Client: A tryptophan sits on a helical face of my target, cob(I)yrinic acid a,c-diamide adenosyltransferase from Actinomycetota. What does a nanobody need there?

The target: MSETEQQREPREQRLRRRSNRERPLLVVNTGHGKGKSTASFGIMLRGWARGYRVGVYQFVKSGKWNVGEQQAAEALGNIDWFKQGDGWTWTVKDLEHSADLAREGWEEVKRRLADETYDMLLLDEFTYPMKFGWVDTNEVVEVLKNRPGFQHVIVTGRDAPPELIEAADLVSEVRKVKHPMDEGYRGQKGIEW

The starting nanobody: EVQLVESGGGLVQPGGSLTLSCAASGFSGRILFMAWYRQAPGKKRELVAGIVDEDSSRYADSVKGRFTISRDNAKNSVYLQMNSLRAEDTAVYYCAAIFEDEDGDGVSLYWGQGTLVTVSS

In silico complex, binder last:
Amino acid sequence: MSETEQQREPREQRLRRRSNRERPLLVVNTGHGKGKSTASFGIMLRGWARGYRVGVYQFVKSGKWNVGEQQAAEALGNIDWFKQGDGWTWTVKDLEHSADLAREGWEEVKRRLADETYDMLLLDEFTYPMKFGWVDTNEVVEVLKNRPGFQHVIVTGRDAPPELIEAADLVSEVRKVKHPMDEGYRGQKGIEW
Amino acid sequence: EVQLVESGGGLVQPGGSLTLSCAASGFSGRILFMAWYRQAPGKKRELVAGIVDEDSSRYADSVKGRFTISRDNAKNSVYLQMNSLRAEDTAVYYCAAIFEDEDGDGVSLYWGQGTLVTVSS
Repeated sequence: MSETEQQREPREQRLRRRSNRERPLLVVNTGHGKGKSTASFGIMLRGWARGYRVGVYQFVKSGKWNVGEQQAAEALGNIDWFKQGDGWTWTVKDLEHSADLAREGWEEVKRRLADETYDMLLLDEFTYPMKFGWVDTNEVVEVLKNRPGFQHVIVTGRDAPPELIEAADLVSEVRKVKHPMDEGYRGQKGIEW
Repeated sequence: EVQLVESGGGLVQPGGSLTLSCAASGFSGRILFMAWYRQAPGKKRELVAGIVDEDSSRYADSVKGRFTISRDNAKNSVYLQMNSLRAEDTAVYYCAAIFEDEDGDGVSLYWGQGTLVTVSS
């Protein structure tokens, strides 16, 4: 990642003082295409393999990770996950309940960030609570930007707010592709090594 | 059909060394992660070491400093160098791998059949 010369002084000095070139990142995986969940799983795997304590908060949807992801997480161990969308369906009648669960989940995430409980947090489908106005986007951005210590945060979901994208250190956008020549290569790279 | 084939197990004296190998074949997706687990008689299967790439590997506390995991992507293989072996390292060692599904929106975990390591004093 490159930075402009005008931004170099205090940020460059901070990076040089951190051992082994690590710094906490805010990562946003967004877009309308396939692969957002697998990309987030891969980042989590790298963090886990480096010895990170990992927390996962799944927002809004009632679904689980698929069977393979659940089995993999169980085999890895040392990954805490929490559902903030336990079993409800996405209907107008359920919107107040969904909003309450999302707000509760966000309050818990704020506590875990303040406590530095995890080295890495994955906030799965967290763009929807912000999109729906259930949590305040400006507050989310401020909390994540000012989080203490070394805590990586990954936010996933469609239609990430512009304010969150601007604040992120890394943004990945998975697009729907009618012609698989460009965007379809993601899965094929694994085959070719 | 995905296959993980372990080799290199055997009988070794305490303080000795062994290298385990595991080769993956029959897959169509990307290999995200490879690992070694072990299961001693009467014990639950436990992670020994796992690796994503050269910079991302993790070890059980009981083997840290004695075992080294490495991966050869060109051969789709993972290795476990086991040094300073102890009687408590005796177990069946299993290769495991996590693959990205071909559609790119899921993962699958596969296991090998196991290779026996016996450390006998």

Consultant: That is the target's W48, numbering each chain sequentially rather than by an antibody scheme. All structures and binding effects here are computed, not measured. We compare each nanobody mutant with the incumbent, the best design so far.

Client: Does S56→N/D101→L bind more tightly than the starting design?

Consultant: No, about as tightly, by prediction, so the start stays. In CDR2, asparagine keeps serine's hydrogen bond to target R50 and adds contact with R46. Position 101 loses only a marginal touch on target N66.

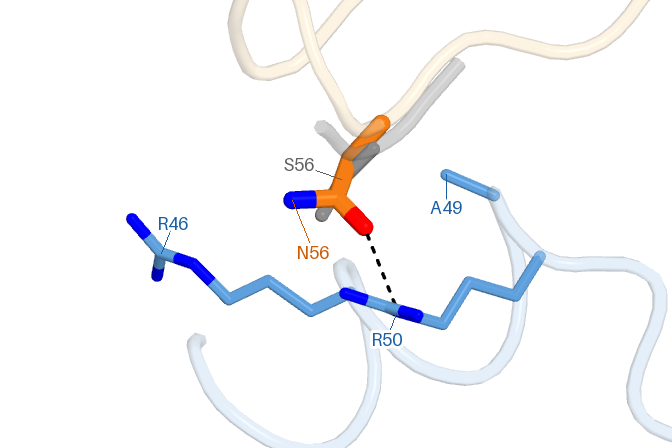
S56→N beside target R46, A49 and R50, with the old side chain gray, the new orange and target residues blue. In every panel, a dashed line is a polar contact in that particular model; a bond that most other predictions lack is treated as absent in the text.

Client: How would you classify F33→V/V52→S?

Consultant: As strongly affinity-reducing, in the prediction. Binder F33 lies against target L45, W48 and L76, and binder V52 against L45 and R46. The mutant has no reliable modelled placement, perhaps because both mutations remove hydrophobic surface.

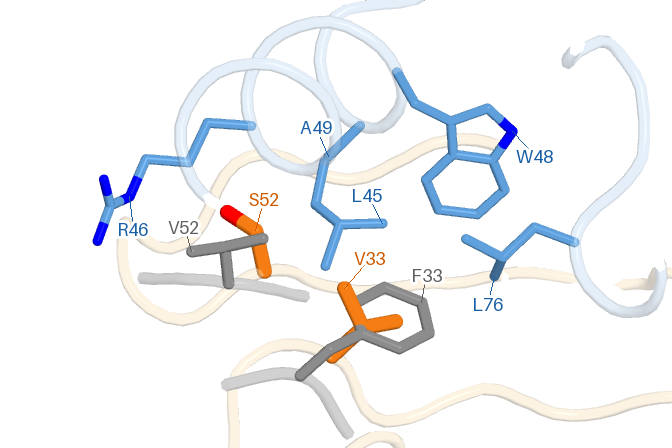
F33→V/V52→S with target L45, R46, W48 and L76.

Client: Does G104→L/G106→D favor binding or disfavor it?

Consultant: Neither, the predictions suggest, so the incumbent stands. In CDR3, position 104 keeps its backbone hydrogen bond to target T38. Position 106 trades its own for bonds to the target backbone at V67, G68 and E69, but E69's nearby negative charge may cancel the gain.

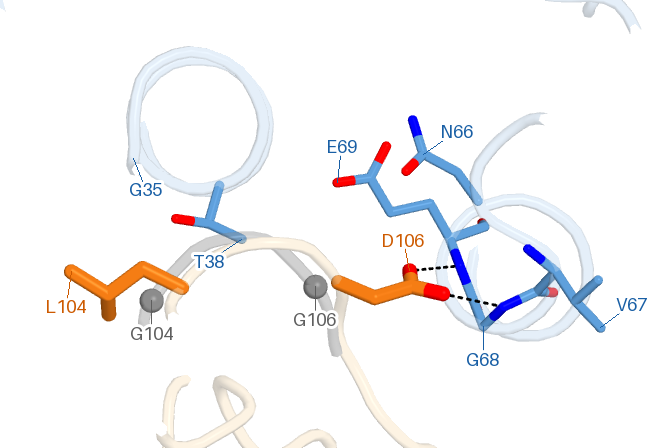
G104→L/G106→D near target T38, V67, G68 and E69.

Client: Would you keep G29→N/R58→N or drop it?

Consultant: Drop it; predicted binding suffers badly, and no convincing complex emerges. Binder G29 has no lasting contact, whereas R58 lies along target W48 and A49 and hydrogen-bonds to W48's backbone. Losing that arginine is the likelier cause.

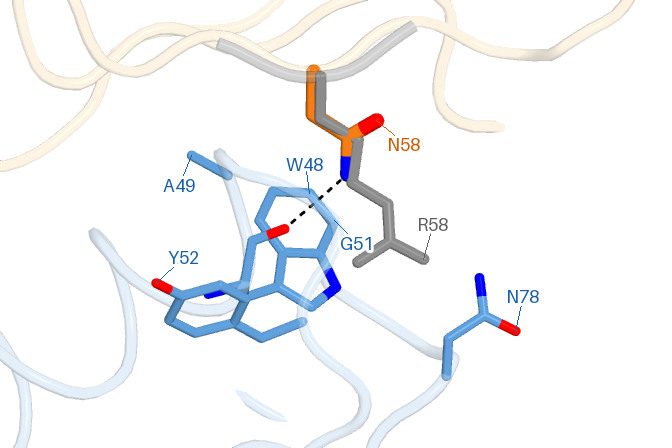
R58→N beside target W48 and A49.

Client: Does D55→T/S56→L bind more tightly than the incumbent?

Consultant: Yes, it is predicted to, and it becomes the incumbent. Binder L56 gives up the hydrogen bond to target R50 and rests against R46 and R50, whose long carbon stems can suit a leucine. Binder T55 has no stable contact, and V52 loses its contact with target R46. Neither mutation is tested alone.

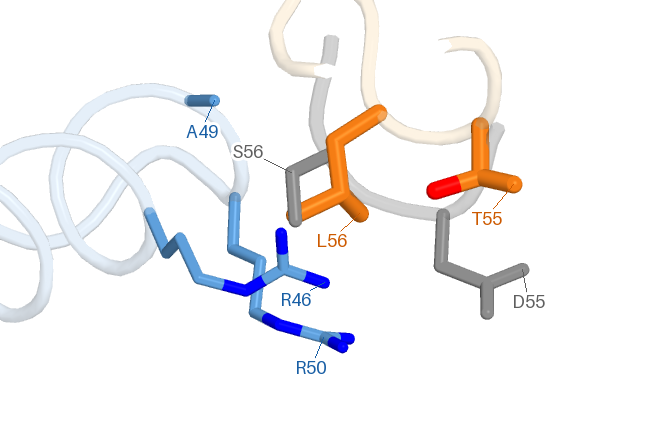
D55→T/S56→L with target R46, A49 and R50.

Client: Is F33→L/S57→A/E100→V/D101→T affinity-enhancing, affinity-reducing or neutral?

Consultant: Affinity-enhancing, as modelled, so all four carry forward. Binder L33 retains target L45, W48 and L76, V100 retains target T38, and positions 57 and 101 stay peripheral. Binder L32 gains target L45, while I98 loses target F41 and D103 its salt bridge to target K34. These mixed changes don't clearly explain the gain.

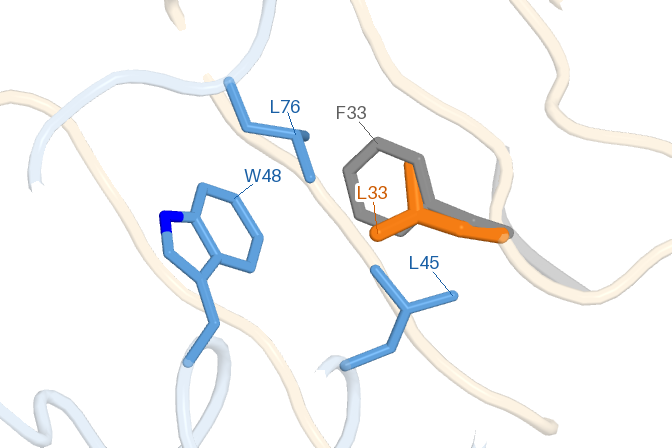
F33→L against target L45, W48 and L76.

Client: Does G106→D/V107→I favor binding?

Consultant: It disfavors predicted binding. Position 106 loses its backbone hydrogen bond to target T38, although I107 adds contact there and binder D105 gains a salt bridge to target K34. D106 is tolerated in the earlier pairing, so the bulkier isoleucine, or the combination, may be displacing the loop.

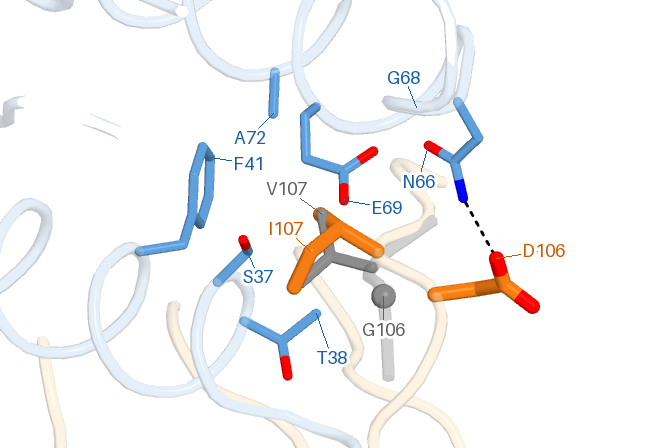
G106→D/V107→I near target T38, F41, G68 and E69.

Client: Keep or drop L33→I/V52→L?

Consultant: Drop it; computed binding falls sharply. Binder I33 holds only target W48, losing L45 and L76, while binder L52 exchanges target A49 for R46. Isoleucine branches closer to the backbone than leucine and may fit this patch poorly, as valine may too.

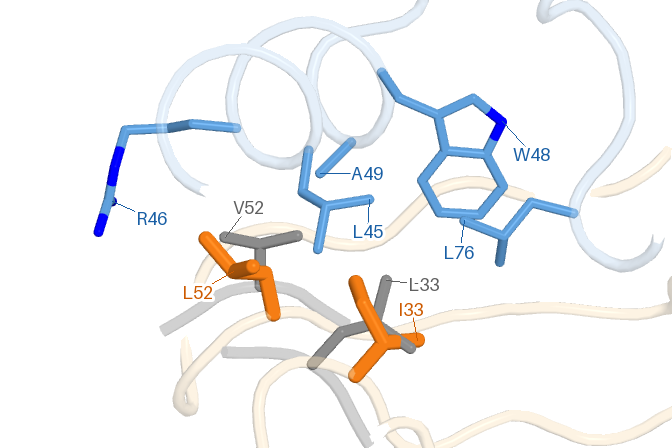
L33→I/V52→L with target L45, R46, W48, A49 and L76.

Client: Does D53→W/L56→F/R58→I/D103→F bind more tightly?

Consultant: No, far less tightly, by prediction. The binder loses D53's salt bridge to target R46 and R58's hydrogen bond to the target's W48 backbone. F56 shifts from the target arginines to A49, F103 only grazes target I191, and binder L33 leaves target L45 and W48. Added hydrophobic bulk apparently cannot replace those contacts.

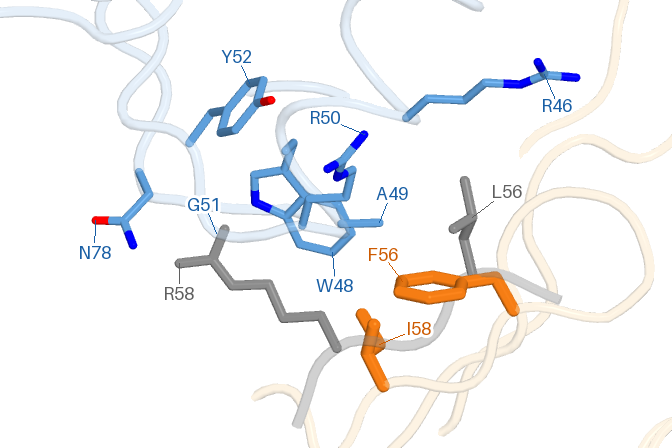
L56→F/R58→I near target R46, W48, A49 and R50.

Client: How does D103→F/V107→Y classify?

Consultant: Strongly affinity-reducing, in the model. Binder F103 finds no stable partner. Y107 hydrogen-bonds to the target backbone at T38 and G42 and reaches L45, but binder L33 and V52 both lose that leucine. The tyrosine may win its contacts by prying others apart.

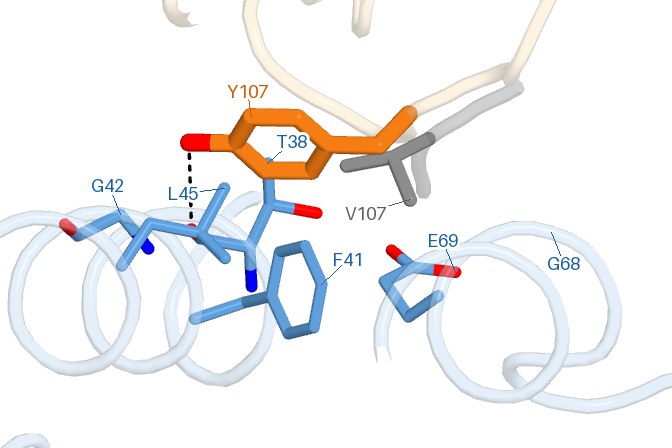
V107→Y among target T38, F41, G42 and L45.

Client: Does I98→V/V100→I favor binding or disfavor it?

Consultant: Disfavors it, according to the prediction. The shorter binder V98 keeps target A72 but no longer reaches L76, while I100 still meets only target T38. That suggests a loss of packing with nothing in return.

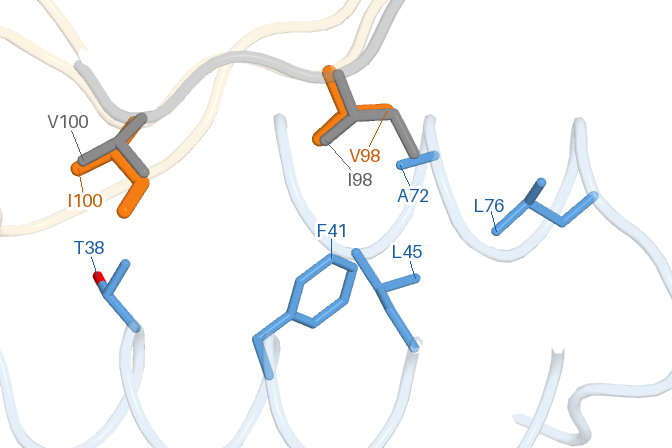
I98→V/V100→I with target T38, A72 and L76.

Client: Would you keep V52→A/R58→K?

Consultant: No; expected binding suffers greatly. Binder A52 loses target L45 and A49, touching R46 instead. Binder K58 still lies along target W48 and A49 but lacks the hydrogen bond to W48's backbone, so positive charge alone may not substitute for arginine. Either mutation could be responsible.

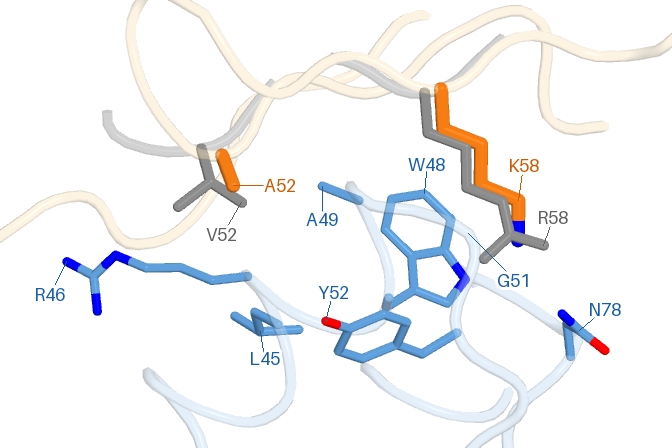
V52→A/R58→K beside target L45, R46, W48 and A49.

Client: Does G50→A/F99→I bind more tightly than the incumbent?

Consultant: Yes, more tightly, as modelled, and it takes over as incumbent. Binder G50 only skims target W48, whereas alanine's methyl group sits against it, plausibly filling a small gap. Position 99 has no persistent target contact before or after, though it could contribute indirectly.

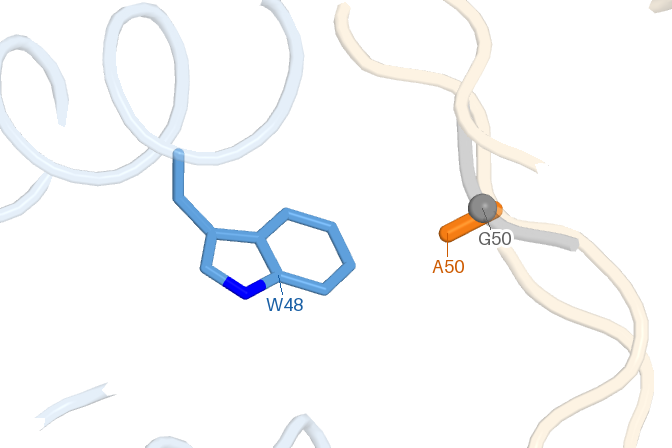
G50→A beside target W48.

Client: How would you classify A50→Q/L56→F?

Consultant: As severely reducing predicted affinity. No dependable placement emerges, so the new contacts are unknown. Glutamine may be too long for alanine's space beside target W48, and phenylalanine may suit target R46 and R50 less well than leucine.

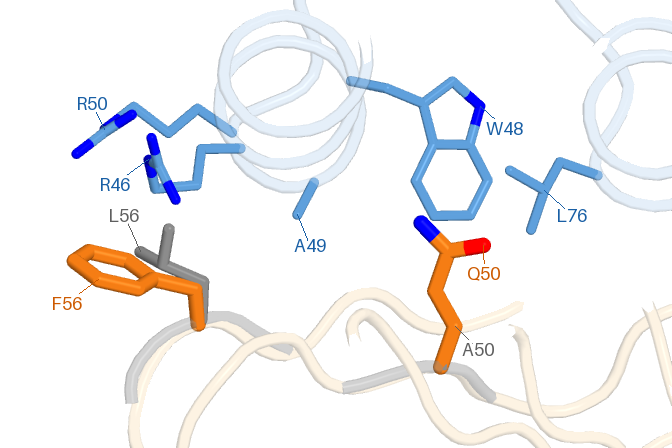
A50→Q/L56→F laid onto the incumbent's pose, near target R46, W48 and R50.

Client: Does L32→I/V52→Y/D53→S/G106→L favor binding?

Consultant: It is predicted to disfavor it. Binder I32 and Y52 still meet target L45, but Y52 loses target A49, S53 has no regular partner, and L106 lacks the backbone bond to target T38. Binder L33 also loses target L45 and L76, suggesting a disturbed fit across the site.

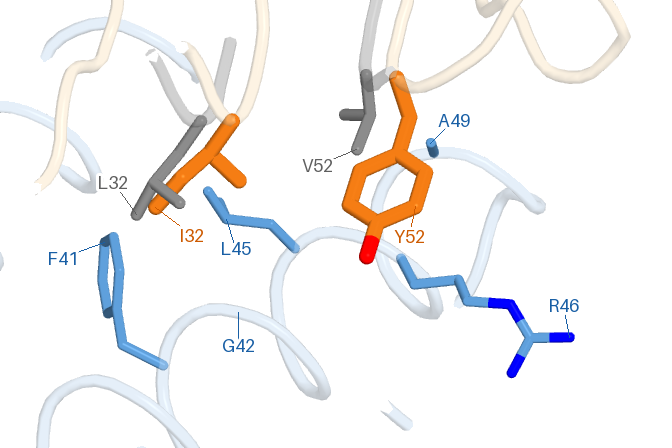
L32→I/V52→Y near target L45, R46 and A49.

Client: Keep or drop A50→M/D103→Q/G106→T/V107→H?

Consultant: Drop it; modelled binding is much weaker, with no trustworthy complex to inspect. Methionine may crowd target W48, while the CDR3 mutations may upset G106's bond to target T38 and V107's fit against target F41 and E69. Their effects cannot be separated.

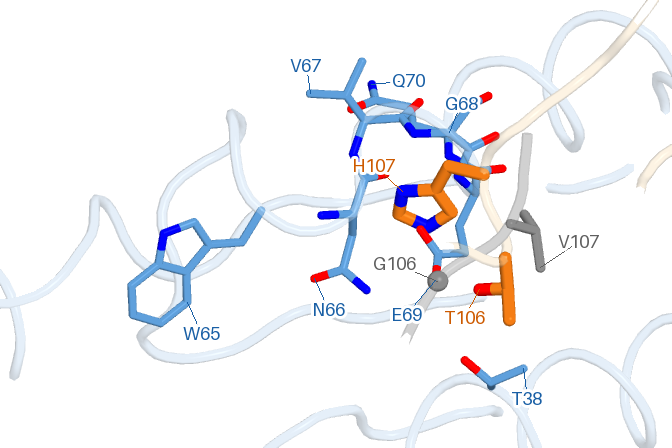
G106→T/V107→H laid onto the incumbent's pose, near target T38, G68 and E69.

Client: Which design comes out best overall?

Consultant: The one combining D55→T/S56→L, F33→L/S57→A/E100→V/D101→T and G50→A/F99→I. It is predicted to bind far better than the start, with a confidently modelled interface.

Its sequence: EVQLVESGGGLVQPGGSLTLSCAASGFSGRILLMAWYRQAPGKKRELVAAIVDETLARYADSVKGRFTISRDNAKNSVYLQMNSLRAEDTAVYYCAAIIVTEDGDGVSLYWGQGTLVTVSS

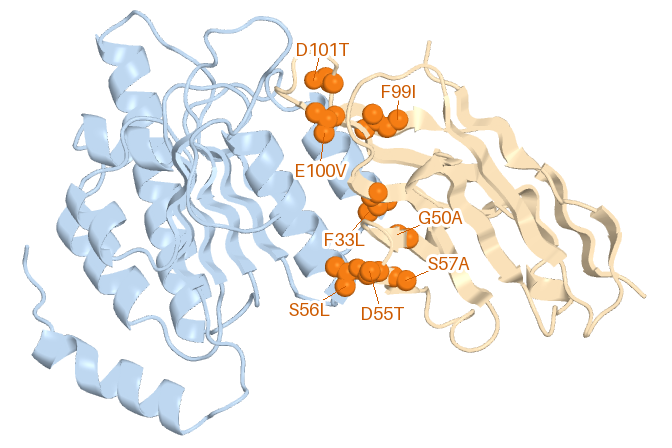
The final complex, with the target pale blue, the binder pale orange and side chains that differ from the start as orange spheres.

Client: So what does this target want from a binder?

Consultant: The predictions favor closely fitted, modest hydrophobic side chains around target L45, W48 and L76: on the binder, leucine at 33, alanine at 50, valine at 52 and isoleucine at 98, supported by L32 and framework L47. They also favor binder L56 across target R46 and R50, and binder V107 against target F41 and E69. Hydrogen bonds complete the interface, from binder R58 and Y37 to the target backbone at W48 and A75 respectively, and from binder G106's backbone to target T38.

They argue against valine or isoleucine at binder position 33, resizing V52, replacing R58, shortening I98, or putting larger side chains at 50 and 107. Because every mutant combines mutations, these preferences are inferences. Above all, the predictions favor filling small gaps while keeping the existing hydrophobic patch seated.